How do you grip a protein surface that mixes greasy side chains, charged ones and bare backbone groups? Each needs a different partner, and any polar group that gets buried needs something to replace the water it loses. Here that surface spans helices, strands and loops of a Lactobacillus mRNA interferase toxin of the RelE/StbE family, part of a type II toxin-antitoxin system. The binder is a nanobody.

Target sequence: MRIKFTPLYKKSLKKLKKKHYNLQLLDECVTAIVTRDKKLLKKHKAHKLTNYYELHIQNDWLLEYTFDKNTGELILILIDTGNHDDLKRKKY

Starting nanobody: QLQLVETGGGLVKPGGSLRLSCVVSGFTLSSYLMAWVRQAPGKELEWVSDIYAKNGNTYYADSVKGRFTISTDNAKNTLYLQMSSLKPEDTAVYYCARIDISYGFSRYYWGQGTQVTVSS

In silico complex, binder last:
């Protein structure tokens, strides 16, 4: 499975690095998506919304992702990451 | 000196079996997502199978599920693809790949490929 990163995701990632978030946890969740680790994805409450997927890295730390529709699950798109307020604000 | 070398390709009749091998050097195979990817003449790359040795999870494309088995021998630093019930549509160059996954990048390392031809 190939991975693409949106500009929003890259920007949010820089913010999380400055706030000293434990990015190993993000790494573990991305690996779980790519390796289709159903048990770990269930633990992180991975679920589909209308246009994208969401999982909980931690209590108030989300990852938004989707798959390229033309390739099925061959290309993973990481859309954004952060807390609920940050993600909600950017969507407007 | 990162290398991935595929072997075991050849000509086989429909219904036959082959085992592909990928010997890697310059890294520990069990630390990475490893994949088999194929390209038939005039077609795009197709993701065939992958394995993540740390959690034991495997993936198979629907076109090969039940016929192909991916495995590793970590002591020999070798990735395998056991292919059975081969069909003419399995004819392709098969590549071994290492996939580097991170929250911030994705990178692929490829072997030279081995030709598999399924023909009566």
């Amino acid at each position: 499975m190939r991975i693409k990163f949106t500009p929003l995701y890259k920007k949010s990632l820089k913010k999380l690095k400055k706030k000293h978030y434990n990015l190993q946890l993000l790494d573990e969740c991305v690996t779980a998506i790519v390796t289709r680790d159903k048990k770990l994805l269930k633990k992180h409450k991975a679920h589909k919304l209308t246009n994208y997927y969401e999982l909980h890295i931690q209590n108030d730390w989300l990852l938004e992702y989707t798959f390229d529709k033309n390739t099925g699950e061959l290309i993973l798109i990481l859309i954004d990451t952060g807390n609920h307020d940050d993600l909600k604000r950017k969507k407007y | 000196q990162l290398q991935l070398v595929e072997t075991g390709g050849g000509l086989v009749k429909p219904g036959g079996s082959l085992r592909l091998s990928c010997v890697v050097s310059g890294f520990t195979l069990s630390s990475y997502l490893m994949a088999w990817v194929r390209q038939a003449p005039g077609k795009e790359l197709e993701w065939v199978s992958d394995i993540y040795a740390k959690n034991g999870n495997t993936y198979y494309a629907d076109s090969v599920k039940g016929r192909f088995t991916i495995s590793t021998d970590n002591a020999k630093n070798t990735l395998y693809l056991q292919m059975s019930s081969l069909k003419p549509e399995d004819t392709a160059v098969y590549y071994c790949a290492r996939i580097d996954i991170s929250y911030g990048f994705s990178r692929y390392y490829w072997g030279q490929g081995t030709q598999v031809t399924v023909s009566s």

All structures and binding effects here are computed, not measured. Numbering runs sequentially along each chain, with no antibody scheme, and residues belong to the nanobody unless marked as the target's. Each candidate is built on the baseline, the best design so far, and its mutations are kept only if it improves on that baseline.

When Asn55Ser is introduced, the predicted complex is about as tight as before. Asn55, in CDR2, only grazes target Thr35 and Asp37, so there seems little to lose when serine makes no lasting contact.

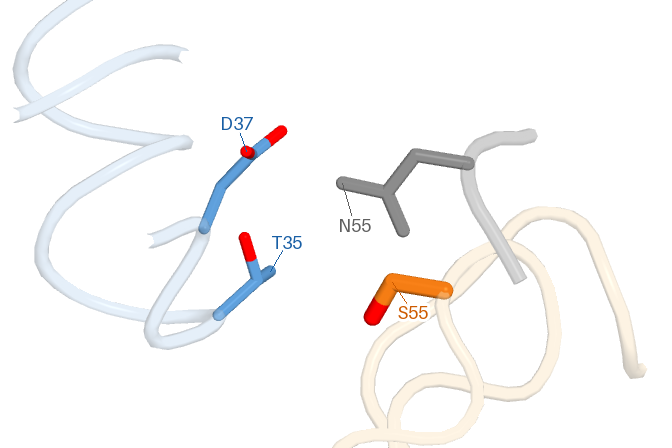
Asn55Ser, with the old side chain in gray, the new one in orange, and target Thr35 and Asp37 in blue. Each close-up shows one of several predicted models, with close polar atoms joined by dashes; the description keeps to bonds found in a majority of the models.

Leu33Ile is predicted to preserve affinity. This CDR1 leucine skims target Val34 and Thr35, and isoleucine settles against that threonine. Ser106 meanwhile loses contact with target Ile3, so the changes may cancel.

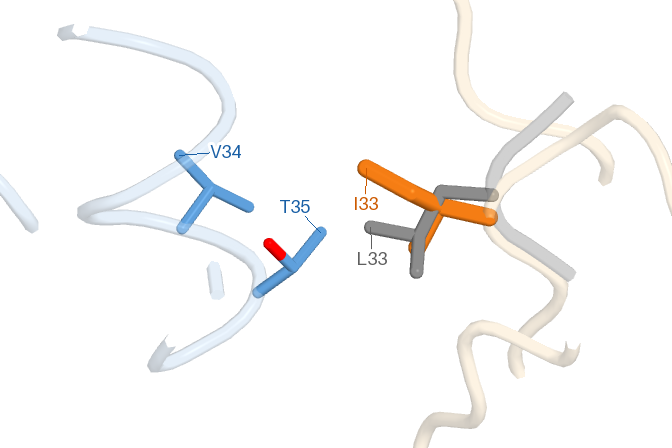
Leu33Ile beside target Val34 and Thr35.

For this binder, Tyr103Leu/Gly104Val/Phe105Pro greatly hinders modelled binding. Tyr103, in CDR3, makes backbone hydrogen bonds to target Tyr9 and Asp27 and lies against target Leu13, Leu23 and Leu26, while the other two residues brush the surface. The variant cannot be placed reliably. Valine and proline may distort the loop, but no mutation can be blamed individually.

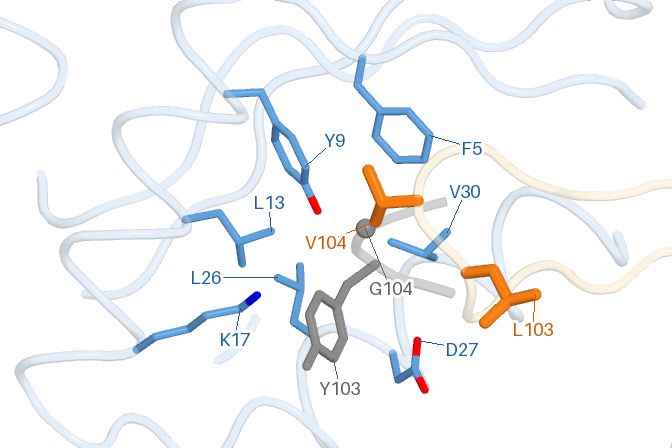
Tyr103Leu and Gly104Val overlaid on the earlier pose, near target Phe5, Tyr9, Leu13 and Asp27.

By the model's reckoning, Tyr52Gln is a weaker binder than the baseline. The CDR2 tyrosine covers target Thr31 and Thr35, whereas glutamine reaches only the latter. A broad ring probably suits this helix face better than a flexible amide.

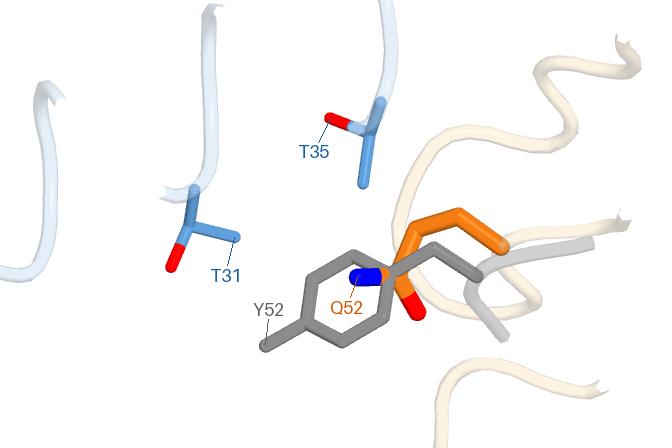
Tyr52Gln beside target Thr31 and Thr35.

The predicted affinity of Tyr59Trp/Ser102Ala/Tyr103Phe trails the baseline's by a wide margin. In the baseline, Tyr59 of CDR2 rests on target Arg36, and Ser102 sits lightly beside the well-packed Tyr103. With no credible complex for the variant, the added bulk cannot be separated from the lost hydroxyls.

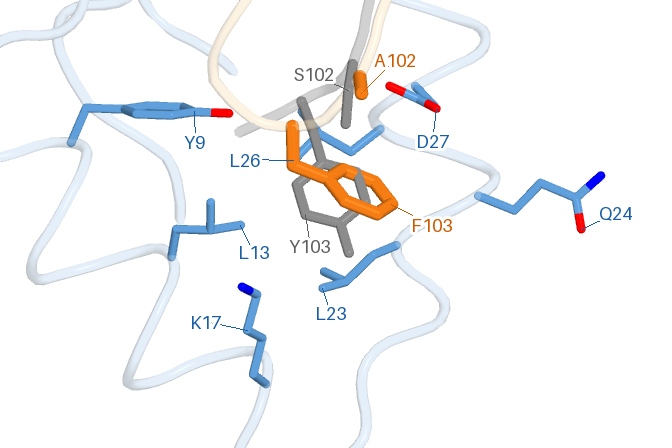
Tyr103Phe and Ser102Ala near target Tyr9, Leu13, Leu23 and Asp27.

Under Leu33His/Asp50Gln/Phe105Met, computed affinity falls sharply. Asp50, in CDR2, forms a salt bridge with target Arg36 that neutral glutamine cannot reproduce. That is a plausible cause, since the other two positions make only marginal contact, but there is no dependable structure to check.

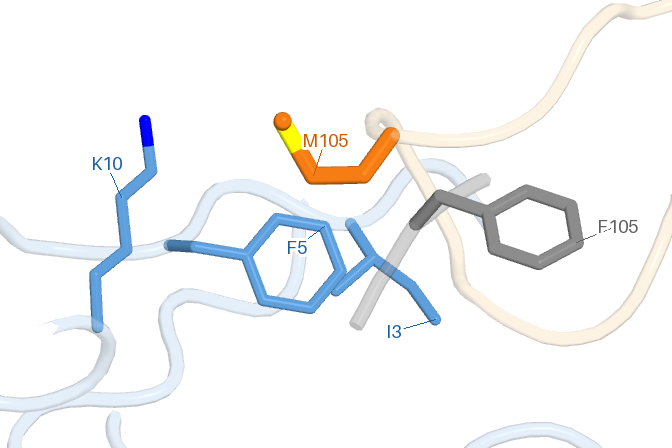
Phe105Met overlaid on the earlier pose, near target Ile3, Phe5 and Lys10.

When Ser106Gln is introduced, the modelled complex is tighter, and this becomes the baseline. The CDR3 serine simply rests against target Ile3. Glutamine keeps that contact, adds packing with target Arg2, and hydrogen-bonds to the backbone of target Met1 and Ile3. Its longer reach and its amide, both donor and acceptor, appear well matched to exposed backbone.

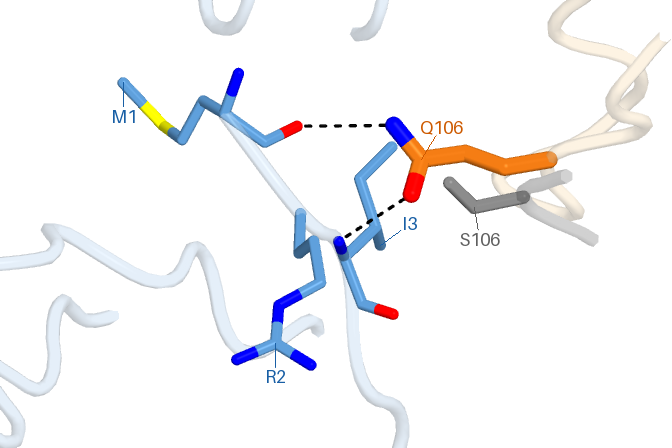
Ser106Gln beside target Met1, Arg2 and Ile3.

Asp50His/Tyr52Arg/Asn57His is predicted to reduce affinity severely. The original CDR2 residues supply the salt bridge to target Arg36, packing on target Thr35, and hydrogen bonds to the backbone of both. No convincing binding mode remains. Removing an acid and adding an arginine near the target's own arginine may well be repulsive.

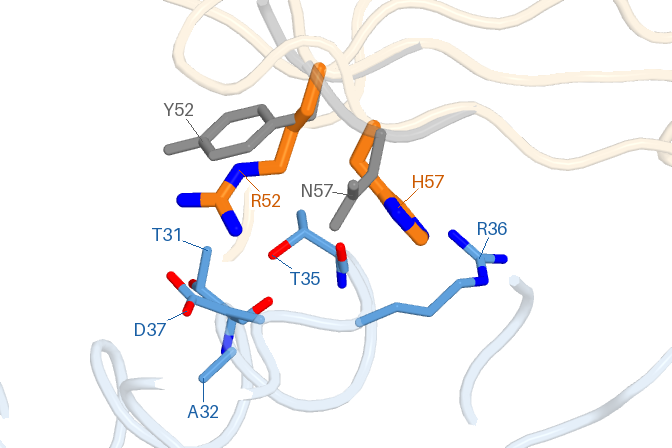
Asn57His and Tyr52Arg overlaid on the earlier pose, near target Thr31, Thr35, Arg36 and Asp37.

On this baseline, Asn55Ser hinders predicted binding. Asn55 now hydrogen-bonds to both the side chain and backbone of target Thr35, and the shorter serine holds neither. The mutation was neutral earlier, presumably because those bonds had not formed.

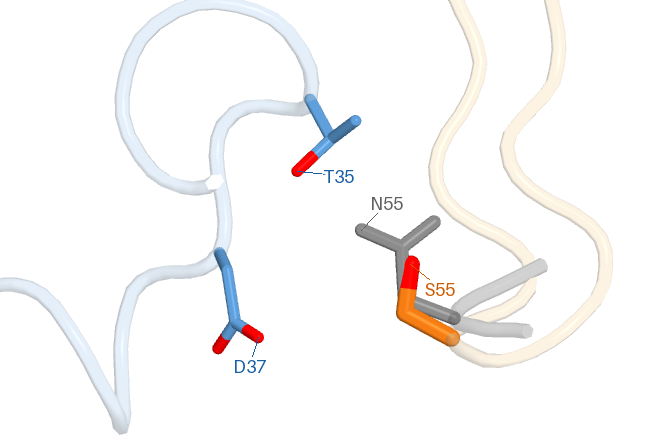
Asn55Ser beside target Thr35 and Asp37.

The model rates Tyr52Asn a much weaker binder than the baseline. Asparagine still touches target Thr35, but Asn55 trades its bonds to that threonine for one to target Asp37, and Asn57 releases the backbone of target Arg36. The tyrosine may therefore help position its neighbours.

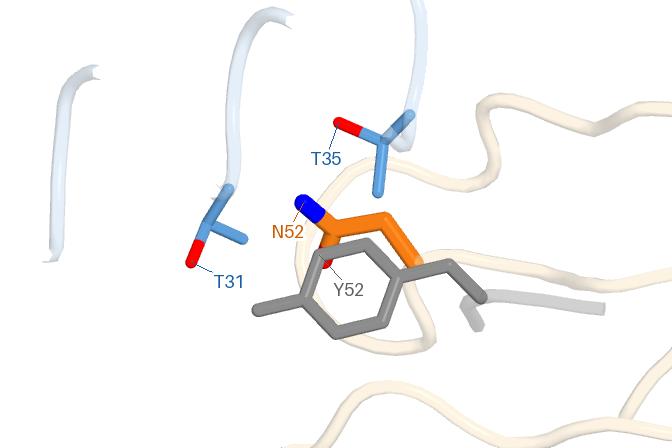
Tyr52Asn beside target Thr31 and Thr35.

The affinity computed for Asn55Tyr falls short of the baseline's. The ring leans on target Asp37 but gives up the hydrogen bonds to target Thr35, apparently a poor exchange.

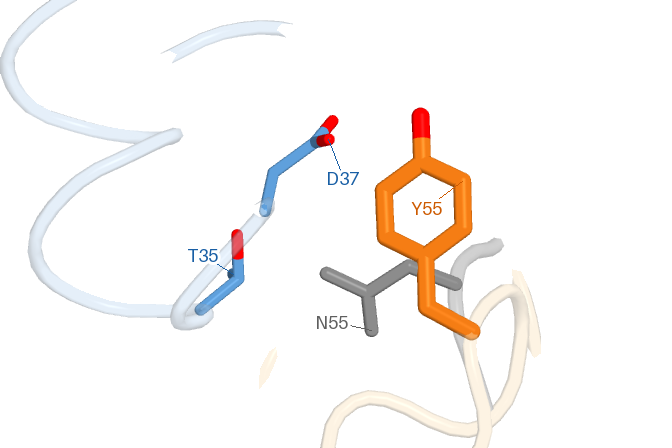
Asn55Tyr beside target Thr35 and Asp37.

Under Gly104Pro, expected affinity drops steeply. The glycine lies close to target Ile3, Phe5, Tyr9 and Val30 without pressing on them, and the proline variant finds no reliable fit. Proline restricts the backbone and removes its NH, either of which could upset CDR3.

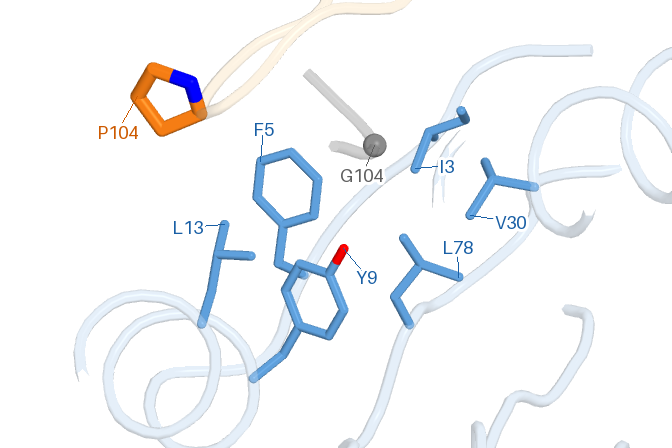
Gly104Pro overlaid on the earlier pose, near target Ile3, Phe5, Tyr9 and Val30.

With Thr58Glu/Ser102Asn/Tyr103Asn, the predicted complex is about as tight as the baseline, which stays. Position 58 remains off the interface and position 102 marginal. Asn103 loses packing with target Lys17 and Asp27, yet keeps it with target Leu13 and Leu23 and retains the backbone hydrogen bonds. Those bonds may matter more than the ring, though new Ile101 contacts with target Val30 and Thr31 could be compensating.

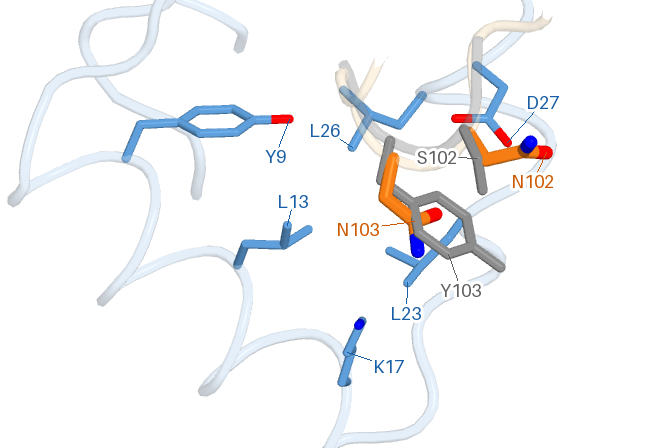
Tyr103Asn and Ser102Asn near target Tyr9, Leu13, Leu23 and Asp27.

Leu29Val/Ile101Thr/Phe105Arg is predicted to enhance affinity, and all three mutations enter the baseline. The contacts do not readily explain why. Position 29, in CDR1, stays clear of the target, while Thr101 and Arg105 sit more loosely on target Val34 and Phe5, respectively, than their predecessors. Tyr103 gains packing with target Leu26, but framework Asp62 loses a salt bridge to target Lys69.

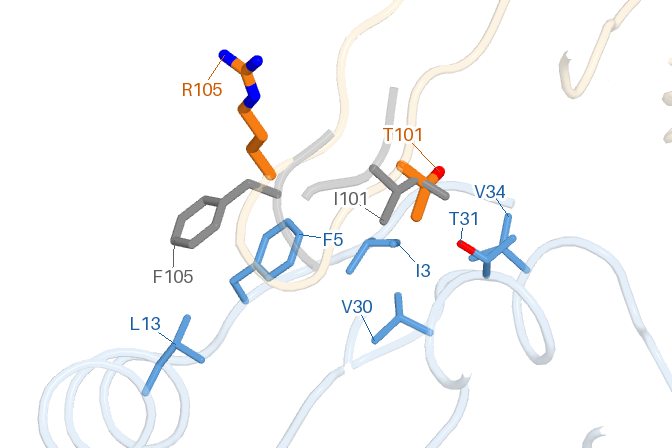
Ile101Thr and Phe105Arg near target Ile3, Phe5, Val30 and Val34.

Gly104Glu helps binding in the model and is carried forward. Where glycine only skirts target Phe5 and Leu13, glutamate forms a salt bridge with target Lys17, the likely source of the gain. Asp62 also recovers its bridge to target Lys69, and Asn57 packs against target Arg36. So position 104 can accept a suitable side chain.

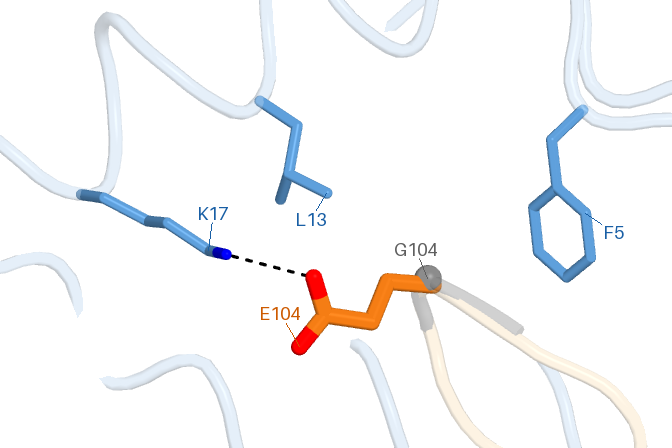
Gly104Glu near target Phe5, Leu13 and Lys17.

By the model's estimate, Tyr59Asn/Thr101Asn/Gln106Leu binds far more weakly than the baseline. Leu106 keeps glutamine's packing, but its side chain cannot hydrogen-bond to the backbone of target Met1 and Ile3. Asn59 hydrogen-bonds to target Arg36 instead of packing on it and lets go of target Gly72, and the Asp50 salt bridge disappears. New bonds from Asn101 and Asp50 to the backbone of target Met1 evidently fail to cover these combined losses.

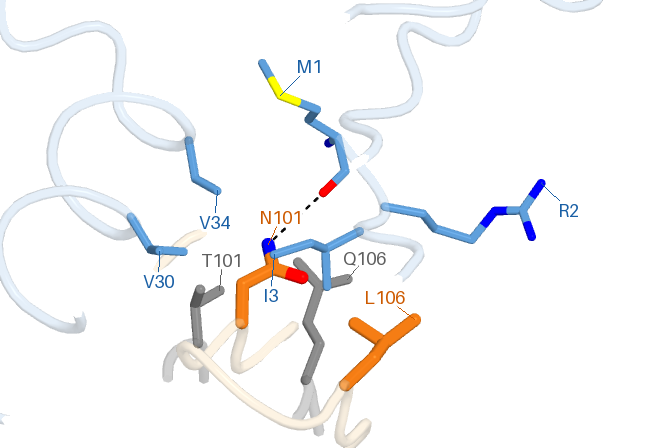
Thr101Asn and Gln106Leu near target Met1, Arg2, Ile3 and Val34.

The predicted affinity of Arg105Lys roughly equals the baseline's, so arginine stays. Both side chains are positive, and both make only glancing contact with target Phe5.

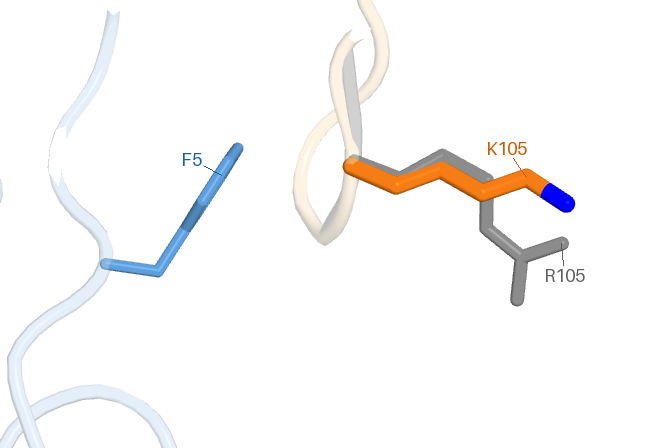
Arg105Lys beside target Phe5.

Under Ser102Met, computed affinity moves downward. Methionine makes the same faint contacts as serine with target Phe5, Asp27 and Val30, so the contacts leave this loss unexplained.

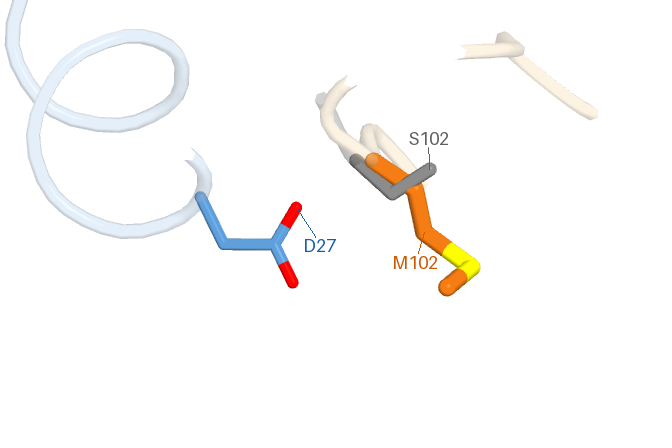
Ser102Met beside target Asp27.

The best design overall carries Leu29Val/Ile101Thr/Gly104Glu/Phe105Arg/Ser106Gln. It is predicted to bind far better than the start, with a confidently modelled interface.

Its sequence: QLQLVETGGGLVKPGGSLRLSCVVSGFTVSSYLMAWVRQAPGKELEWVSDIYAKNGNTYYADSVKGRFTISTDNAKNTLYLQMSSLKPEDTAVYYCARIDTSYERQRYYWGQGTQVTVSS

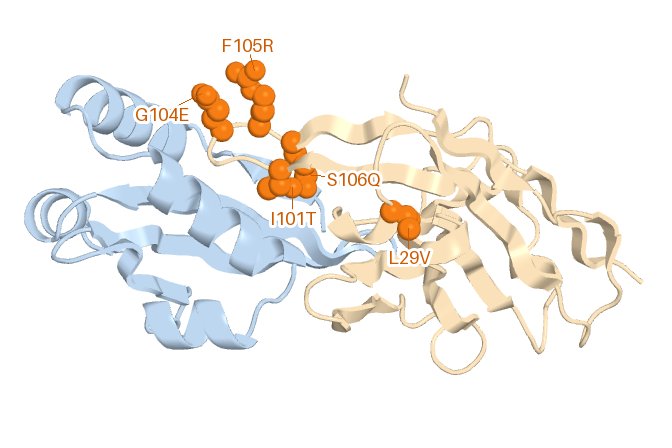
The whole complex, with the target in pale blue, the nanobody in pale orange, and side chains that differ from the start as orange spheres.

Against this target, the predictions favor a CDR3 with well-placed polar partners: glutamine at 106 for the backbone of target Met1 and Ile3, and glutamate at 104 for target Lys17. Position 103 should keep its backbone bonds to target Tyr9 and Asp27 and its packing on the nearby target leucines. Tyrosine does this, as does asparagine in one combination. Thr101 and Arg105 are supported only as a package with Val29, and lysine serves equally at 105.

In CDR2, the model prefers an intact network around target Thr35 and Arg36: an acid at 50, tyrosines at 52 and 59, and hydrogen-bonding asparagines at 55 and 57. Framework Asp62 adds a salt bridge to target Lys69. The predictions argue against proline at 104, methionine at 102, amides at 52, serine or tyrosine in place of an engaged Asn55, and combinations that sacrifice the salt bridge to target Arg36.